Mutations in a minibinder against an HflX N-terminal domain-containing protein

The binder covers the edge of a β-strand, the loop leading into it and the flanking helices of a GTPase HflX N-terminal domain-containing protein from Actinomycetes. This surface offers backbone hydrogen bonds and small nonpolar patches among charged side chains.

Target sequence: MANVIHGANVVVAGLFSARRKDHVEAMDELEAEVTRLGGLVTARFVQRRGVSGKGRVRGGAENMDRPYSSRTLMSTGKIREIADACVRTDATAVVFHNDLTDRQRRALSEIFGSAVLSIRELKEERRANG

Starting binder, 69 residues: DLVERIEKIAEEVKEDGKNIKIELEKREEGVLVRAYDIYDDDESSGMLVKNKASDSEIREIVKSFYEGQ

Here is the predicted structure of the unmutated complex.
């Protein structure tokens, strides 16, 4: 479990409401957790859900808190970028800032061909092993 | 140094008409190269260029930011 990260190339990703000003710090924390577990962060991807109206569909603020996809969390384009980075960097794990549903975890693991974890799971693994 | 190599290569592969800003962050293992649209920060992408990366590897990473748009 913690050994999924140890010695691995790891891609990190996060989806944030555009209202959050702490997304940089959140991603820095995620990278720090990967590093503490012995992984190497080889790529990072951030997507923000639309304050400018670009991500809005209907319902205003409710759309800012929703994923771009119930299946994969992020937009198709961003998911493709992450998958390409996994191949390019030989990454064996992708770690998300966001909590993932079982459906999302399965879909993302299939798409990336790697382990897929959330920061919550990393912190639980570190405490258990550490 | 690696930052200067990355900056030189980034200028060589830069595509007119694209508003991509590249930022470099030094790390122990290399340089994290981040890209985003200057006018639209809804998305960003970052790739680690390792300390021992060749110019060809650097070029491939940087070109990917322009091709991925």
């Amino acid at each position: 479990m913690a050994n999924v990260i140890h010695g691995a190339n790891v891609v990190v990703a996060g989806l944030f409401s555009a209202r959050r000003k702490d997304h940089v710090e959140a991603m820095d924390e995620l990278e720090a957790e990967v590093t503490r577990l012995g992984g190497l962060v080889t790529a990072r991807f951030v997507q923000r859900r639309g304050v400018s109206g670009k991500g809005r569909v209907r319902g205003g603020a409710e759309n800012m808190d929703r994923p771009y996809s119930s299946r994969t969390l992020m937009s198709t384009g961003k998911i493709r970028e992450i998958a390409d980075a996994c191949v390019r960097t030989d990454a064996t794990a992708v770690v998300f800032h966001n909590d993932l549903t079982d459906r999302q975890r399965r879909a993302l693991s299939e798409i990336f061909g790697s382990a897929v974890l959330s920061i919550r799971e990393l912190k639980e693994e570190r405490r258990a092993n550490g | 140094d690696l930052v200067e190599r990355i900056e030189k290569i980034a200028e060589e592969v830069k595509e007119d008409g694209k508003n991509i800003k590249i930022e470099l962050e030094k790390r122990e293992e290399g340089v994290l190269v981040r890209a985003y649209d200057i006018y639209d920060d809804d998305e960003s992408s970052g790739m680690l260029v390792k300390n021992k990366a060749s110019d060809s590897e650097i070029r491939e990473i940087v070109k990917s930011f322009y091709e991925g748009q």

All structures, and all gains or losses of binding, are computed rather than measured. In the starting model, the binder's third strand pairs with the target's strand: binder S44, G46 and L48 form backbone hydrogen bonds with target V46, R44 and T42, respectively. Each round mutates the running best, and mutations carry forward only where stated.

Round 1. L32I alters a second-strand leucine that grazes target R44, and D40N a loop residue with no lasting target contact. It would seem that the pair leaves predicted affinity far lower. The variant cannot be placed reliably on the target, and the two effects cannot be separated.

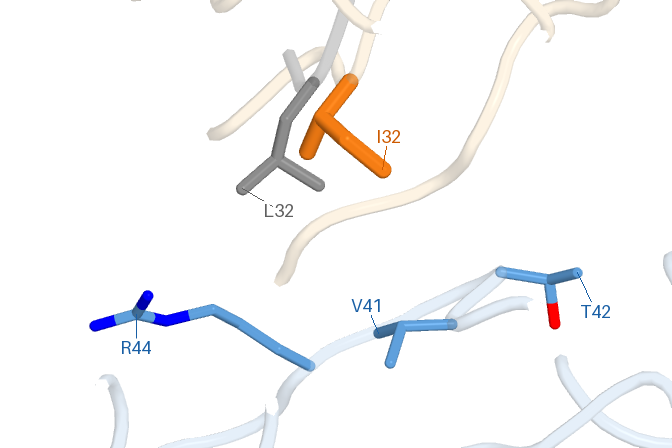
L32I near target V41, T42 and R44, with the old side chain gray, the new one orange and target residues blue. The close-ups each come from a single predicted structure, whose polar contacts are dashed; the discussion ignores those that don't recur across predictions.

Round 2. R34E reverses a second-strand charge lying close to the similarly charged target R44. With R34E in place, the binder is predicted to outperform the running best. Binder E34 forms a salt bridge with target R44, as does binder E25. Exchanging repulsion for attraction probably explains the gain, and R34E is carried forward.

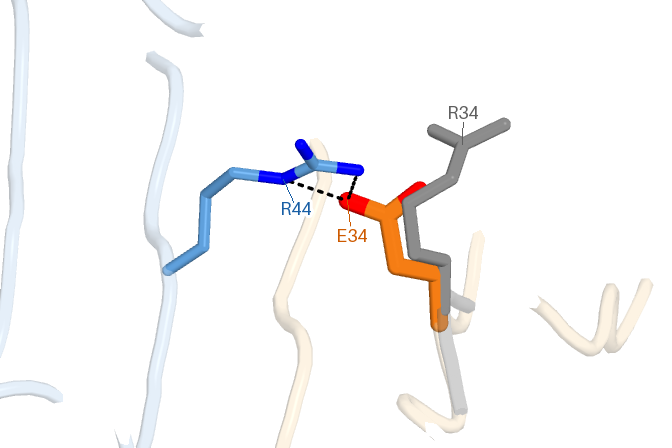
R34E beside target R44.

Round 3. D42G removes a loop side chain that rests against target R48 and forms a salt bridge with it, alongside a backbone hydrogen bond. The variant shows essentially unchanged binding in the model. Binder G42 only brushes target V46 and R48, suggesting that the aspartate's contacts bring little net benefit.

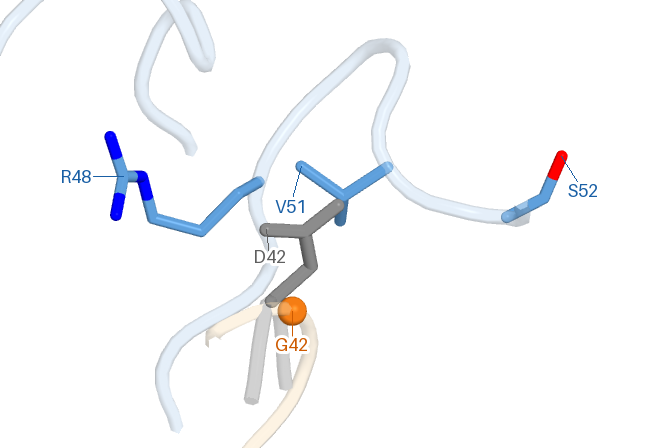
D42G with target R48, V51 and S52.

Round 4. L32Q puts a polar amide in place of the leucine that skims target R44. Predicted affinity appears to end up much lower, and no dependable binding arrangement emerges. So slight a contact does not explain the loss; the leucine may instead support the binder's own sheet.

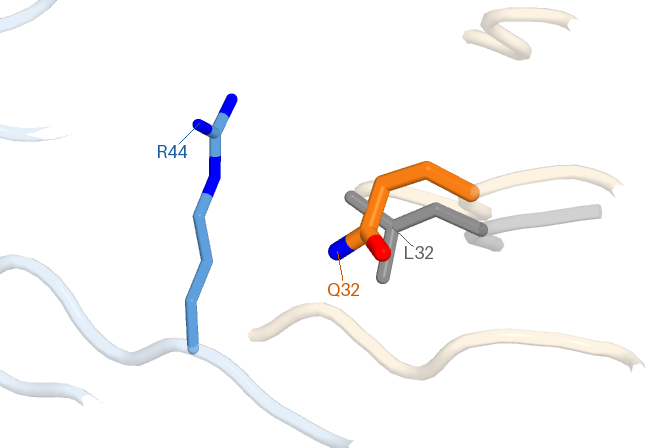
L32Q beside target R44.

Round 5. D42H replaces the loop aspartate paired with target R48. With histidine in place, the binder is expected roughly to match the running best. Binder H42 keeps the backbone bond and packing but lacks the salt bridge, which again looks dispensable.

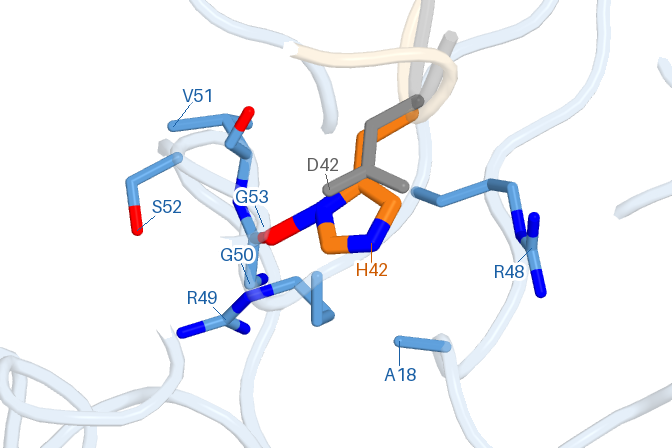
D42H with target A18 and the stretch from R48 to G53.

Round 6. E43D shortens a third-strand glutamate that bonds to target Q47 and K78 but lies near the negative target E81. E60T alters a second-helix residue just reaching target R88. The variant shows about the same computed binding. Binder D43 lies against target Q47 and bonds to the target R48 backbone, perhaps offsetting the lost salt bridge to K78. Binder T60 remains marginal.

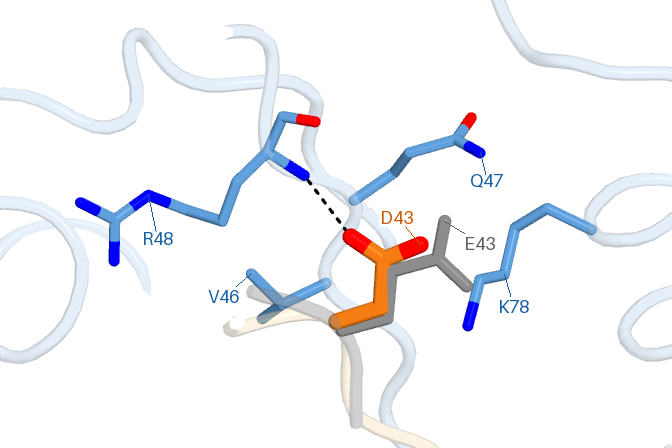
E43D with target V46, Q47, R48 and K78.

Round 7. G17D changes a loop residue without steady target contact, D42G the partner of target R48, E43N the partner of target Q47 and K78, and M47I a third-strand methionine lying against target A85 and R88. Together they seem to leave predicted affinity higher, and all four are carried forward. Binder N43 hydrogen-bonds to target K78, binder I47 leans on target R88, and binder G42 and D17 make little or no contact. Relief of repulsion from target E81 is plausible, but no single mutation can be credited.

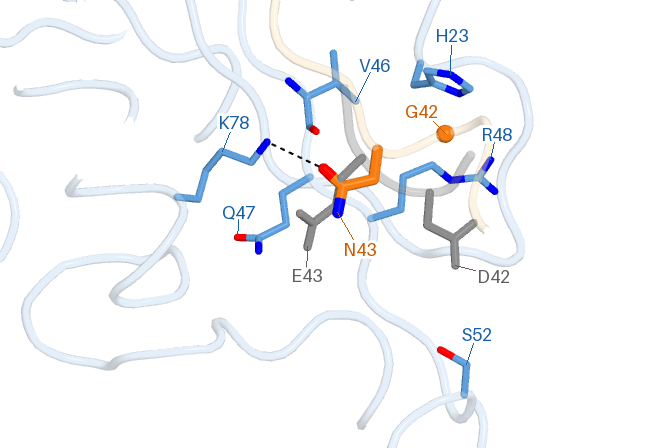
E43N and D42G with target H23, V46, Q47, R48 and K78.

Round 8. L32E puts a charge at the position grazing target R44, while G42W enlarges a loop glycine lightly touching target H23 and V46 to R48. With both in place, the binder is predicted to fall far short of the running best. Its placement is uncertain. Losing the leucine could suffice, as in round 4, so the tryptophan's effect is unknown.

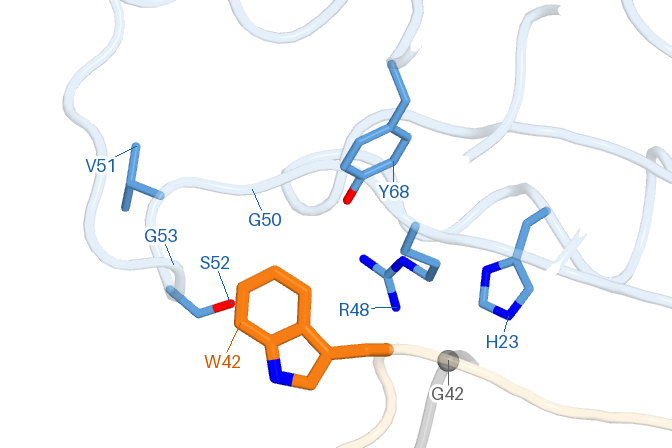
G42W, overlaid on the earlier design's pose, with target H23, R48, V51 and Y68.

Round 9. D41P alters a loop residue with no persistent target contact, and G46S adds a side chain where the binder's backbone pairs with target R44. The variant shows improved predicted binding, and both mutations are kept. Binder S46 retains the backbone bond and also nestles against target R44, although binder E25 loses its salt bridge there. Added packing, serine's greater strand preference or a loop stiffened by proline could each contribute.

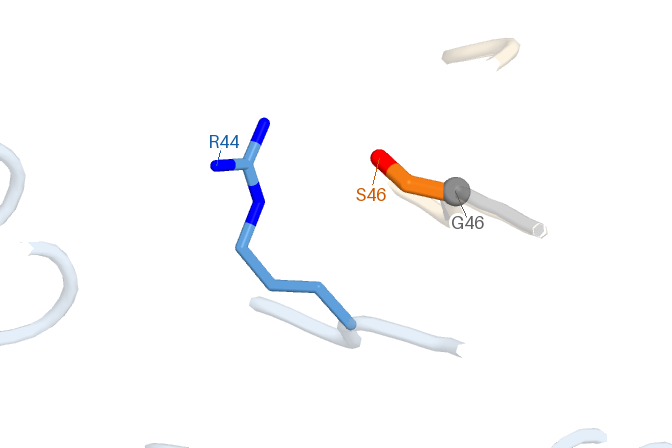
G46S beside target R44.

Round 10. N43F replaces an asparagine now only loosely touching target V46, Q47 and K78, and E60Q neutralizes a glutamate that now forms a salt bridge with target R88. It would seem that these leave computed affinity far lower. No trustworthy complex results; the lost charge pair or an aromatic ring among polar neighbors may be responsible.

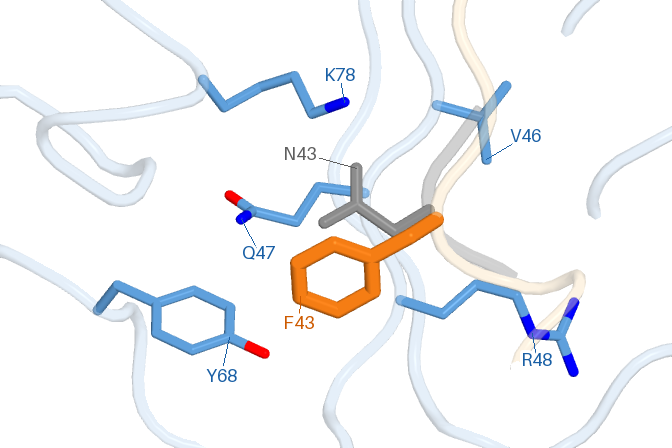
N43F with target V46, Q47, R48, Y68 and K78.

Round 11. L48N changes the third-strand leucine that sits against target L40 and T42. With asparagine there, the binder is expected to underperform the running best by a wide margin. The model finds no settled position for it, probably because a short polar side chain covers this nonpolar patch poorly.

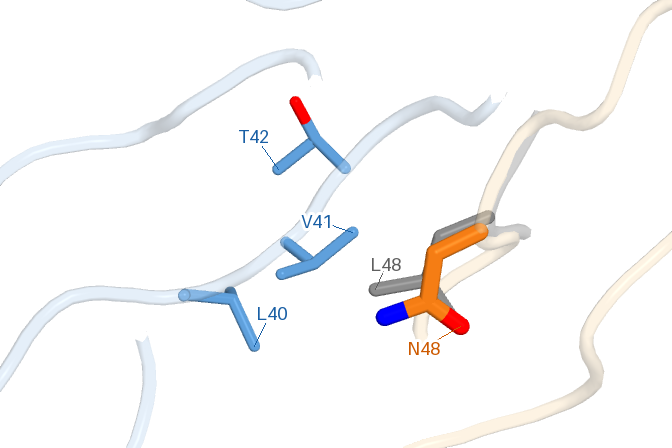
L48N, overlaid on the earlier design's pose, with target L40, V41 and T42.

Round 12. I47W enlarges an isoleucine now in light contact with target T42, A43, R88 and T89. The variant shows sharply reduced modelled binding. The tryptophan presses on target F45, A85, R88 and T89, while binder I61 loses its packing against target R88. The ring may crowd out the binder's second helix despite making contacts of its own.

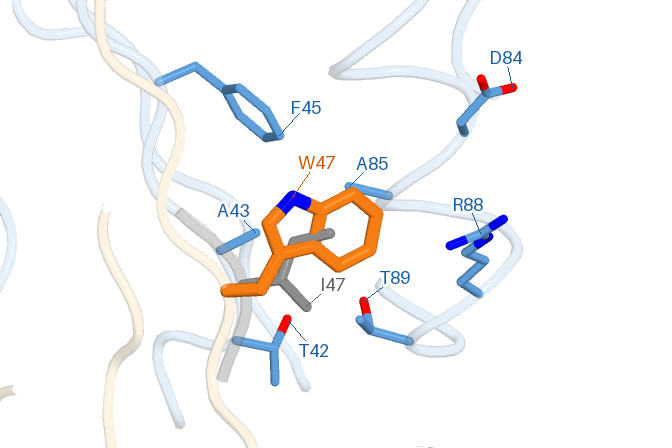
I47W with target F45, A85, R88 and T89.

Round 13. S45G removes a serine side chain that lies on target F45 and hydrogen-bonds to target K78 and E81; S46D alters the serine against target R44. The pair appears to leave predicted affinity much lower, with no well-defined complex. Lost hydrogen bonds or a weakened strand may outweigh any attraction between aspartate and arginine.

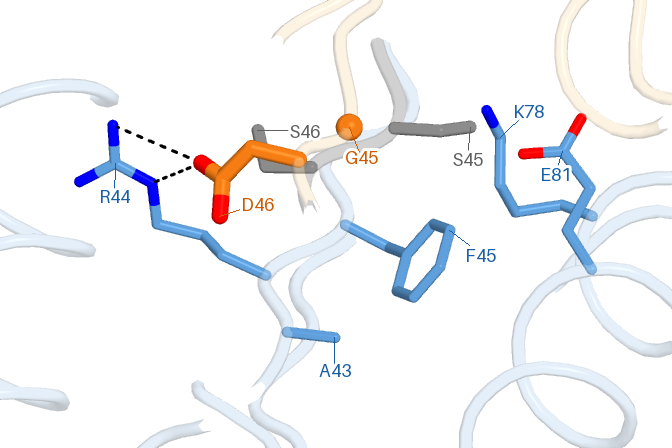
S46D and S45G with target A43, R44, F45, K78 and E81.

Round 14. G42F adds a ring to the loop skirting target V46 to R48, and S45F another at the serine bonded to target K78 and E81. With both in place, the binder is predicted to trail far behind the running best. Its contacts cannot be assigned, but phenylalanine cannot supply the serine's hydrogen bonds and may be too bulky there.

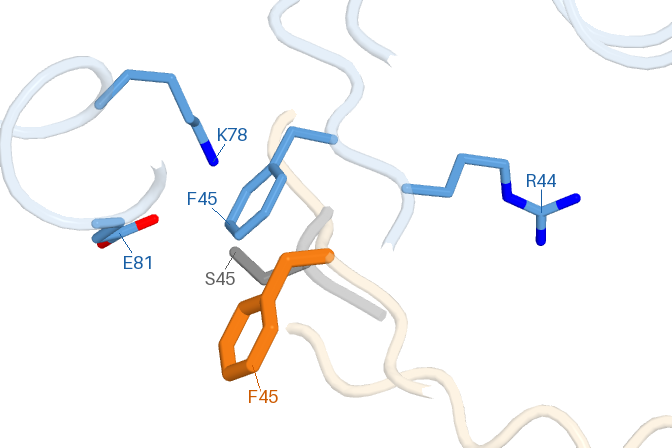
S45F with target R44, F45, K78 and E81.

Round 15. L48Q substitutes an amide for the leucine covering target L40 and T42. The variant shows greatly reduced computed binding. Binder Q48 keeps its backbone bond and packing with target T42 but loses target L40, and binder I61 no longer rests on target R88. Together with round 11, this suggests a need for nonpolar contact here.

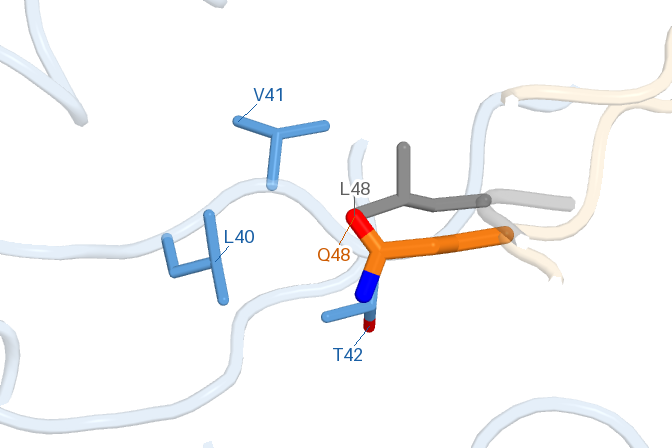
L48Q with target L40, V41 and T42.

Round 16. R27K changes a first-strand arginine salt-bridged to target E31, while S45I, S46A and L48I change residues lying against target F45, R44 and L40, respectively. The set seems to leave expected affinity far lower. No reliable geometry is available to apportion the loss, though removing the hydroxyl of binder S45 is one candidate.

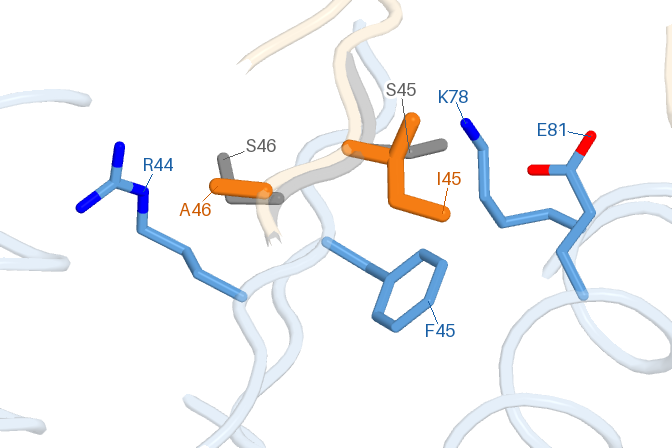
S46A and S45I with target R44, F45, K78 and E81.

Round 17. E29Y replaces a loop residue resting on target L40, and S44Y, S46W and I47F replace strand residues beside target V46, R44 and R88, respectively. With these aromatics in place, the binder is predicted to do far worse than the running best. It docks in no clear way, possibly because their combined bulk obstructs strand pairing.

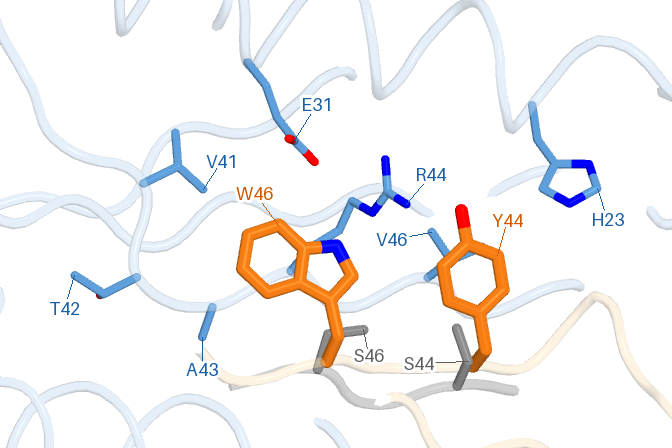
S46W and S44Y with target H23, E31, R44 and V46.

Round 18. E25I and L32R alter residues grazing target R44, K50M one brushing target N9 and L40, and I61F the helix residue against target R88. The variant shows much weaker predicted binding. Binder R32 forms a salt bridge with target E31 and bonds to the target V41 backbone. Binder M50 and F61 meet target L40 and R88, respectively, and binder I25 has no stable contact. Binder S46 trades packing on target R44 for a hydrogen bond to its backbone. Binder R27 loses target E31, so the new arginine may merely displace an existing partner while sacrificing the leucine.

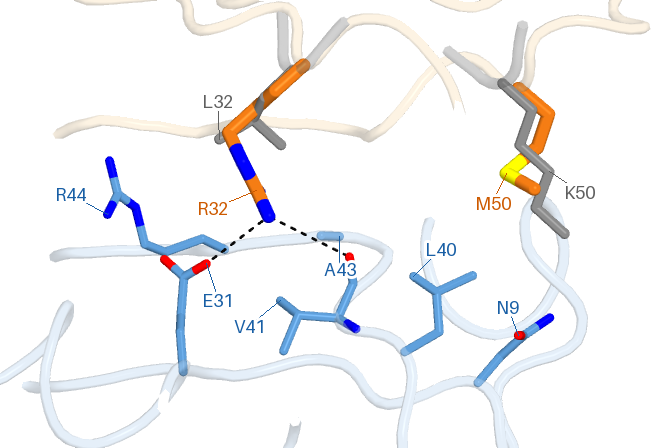
L32R and K50M with target N9, E31, L40, V41 and R44.

Round 19. S46T adds a methyl group to the serine against target R44. It would seem that this leaves predicted affinity far lower. Binder T46 keeps the backbone bond and packing and adds a hydrogen bond to target R44, so the contacts do not explain the result.

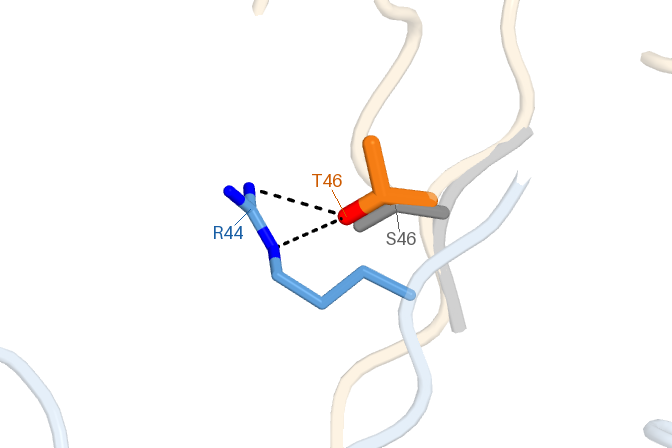
S46T beside target R44.

The overall best is the round 9 design, carrying G17D, R34E, D41P, D42G, E43N, G46S and M47I. It is predicted to bind far better than the starting design, and its interface is modelled with confidence.

Final binder sequence: DLVERIEKIAEEVKEDDKNIKIELEKREEGVLVEAYDIYDPGNSSSILVKNKASDSEIREIVKSFYEGQ

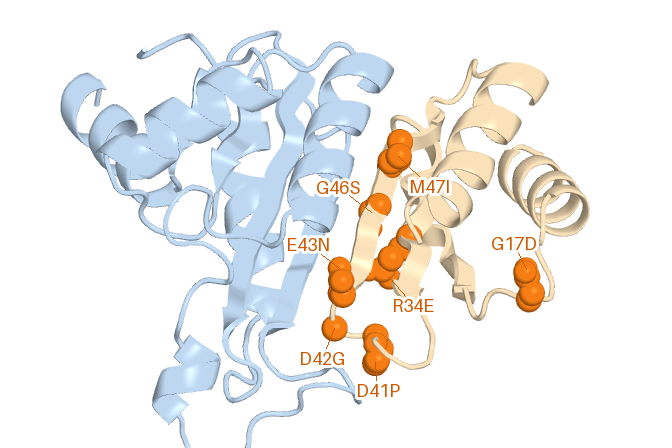
The final complex, with the target pale blue, the binder pale orange and side chains that differ from the start as orange spheres.

The predictions favor a binder strand that pairs with the target's edge through binder positions 44, 46 and 48. Along it they favor leucine at 48 to cover target L40 and T42, serine at 46 against target R44 and, on the evidence of combined mutations only, serine at 45 to reach target K78 and E81. Around the strand they favor complementary charges, most clearly binder E34 opposite target R44. The best model also pairs binder R27 with target E31, and binder E60 and I61 with target R88. Binder position 42 accepts aspartate, glycine or histidine. On the binder, the predictions argue against replacing L32, a positive charge at 34, threonine at 46, tryptophan at 47 and polar amides at 48.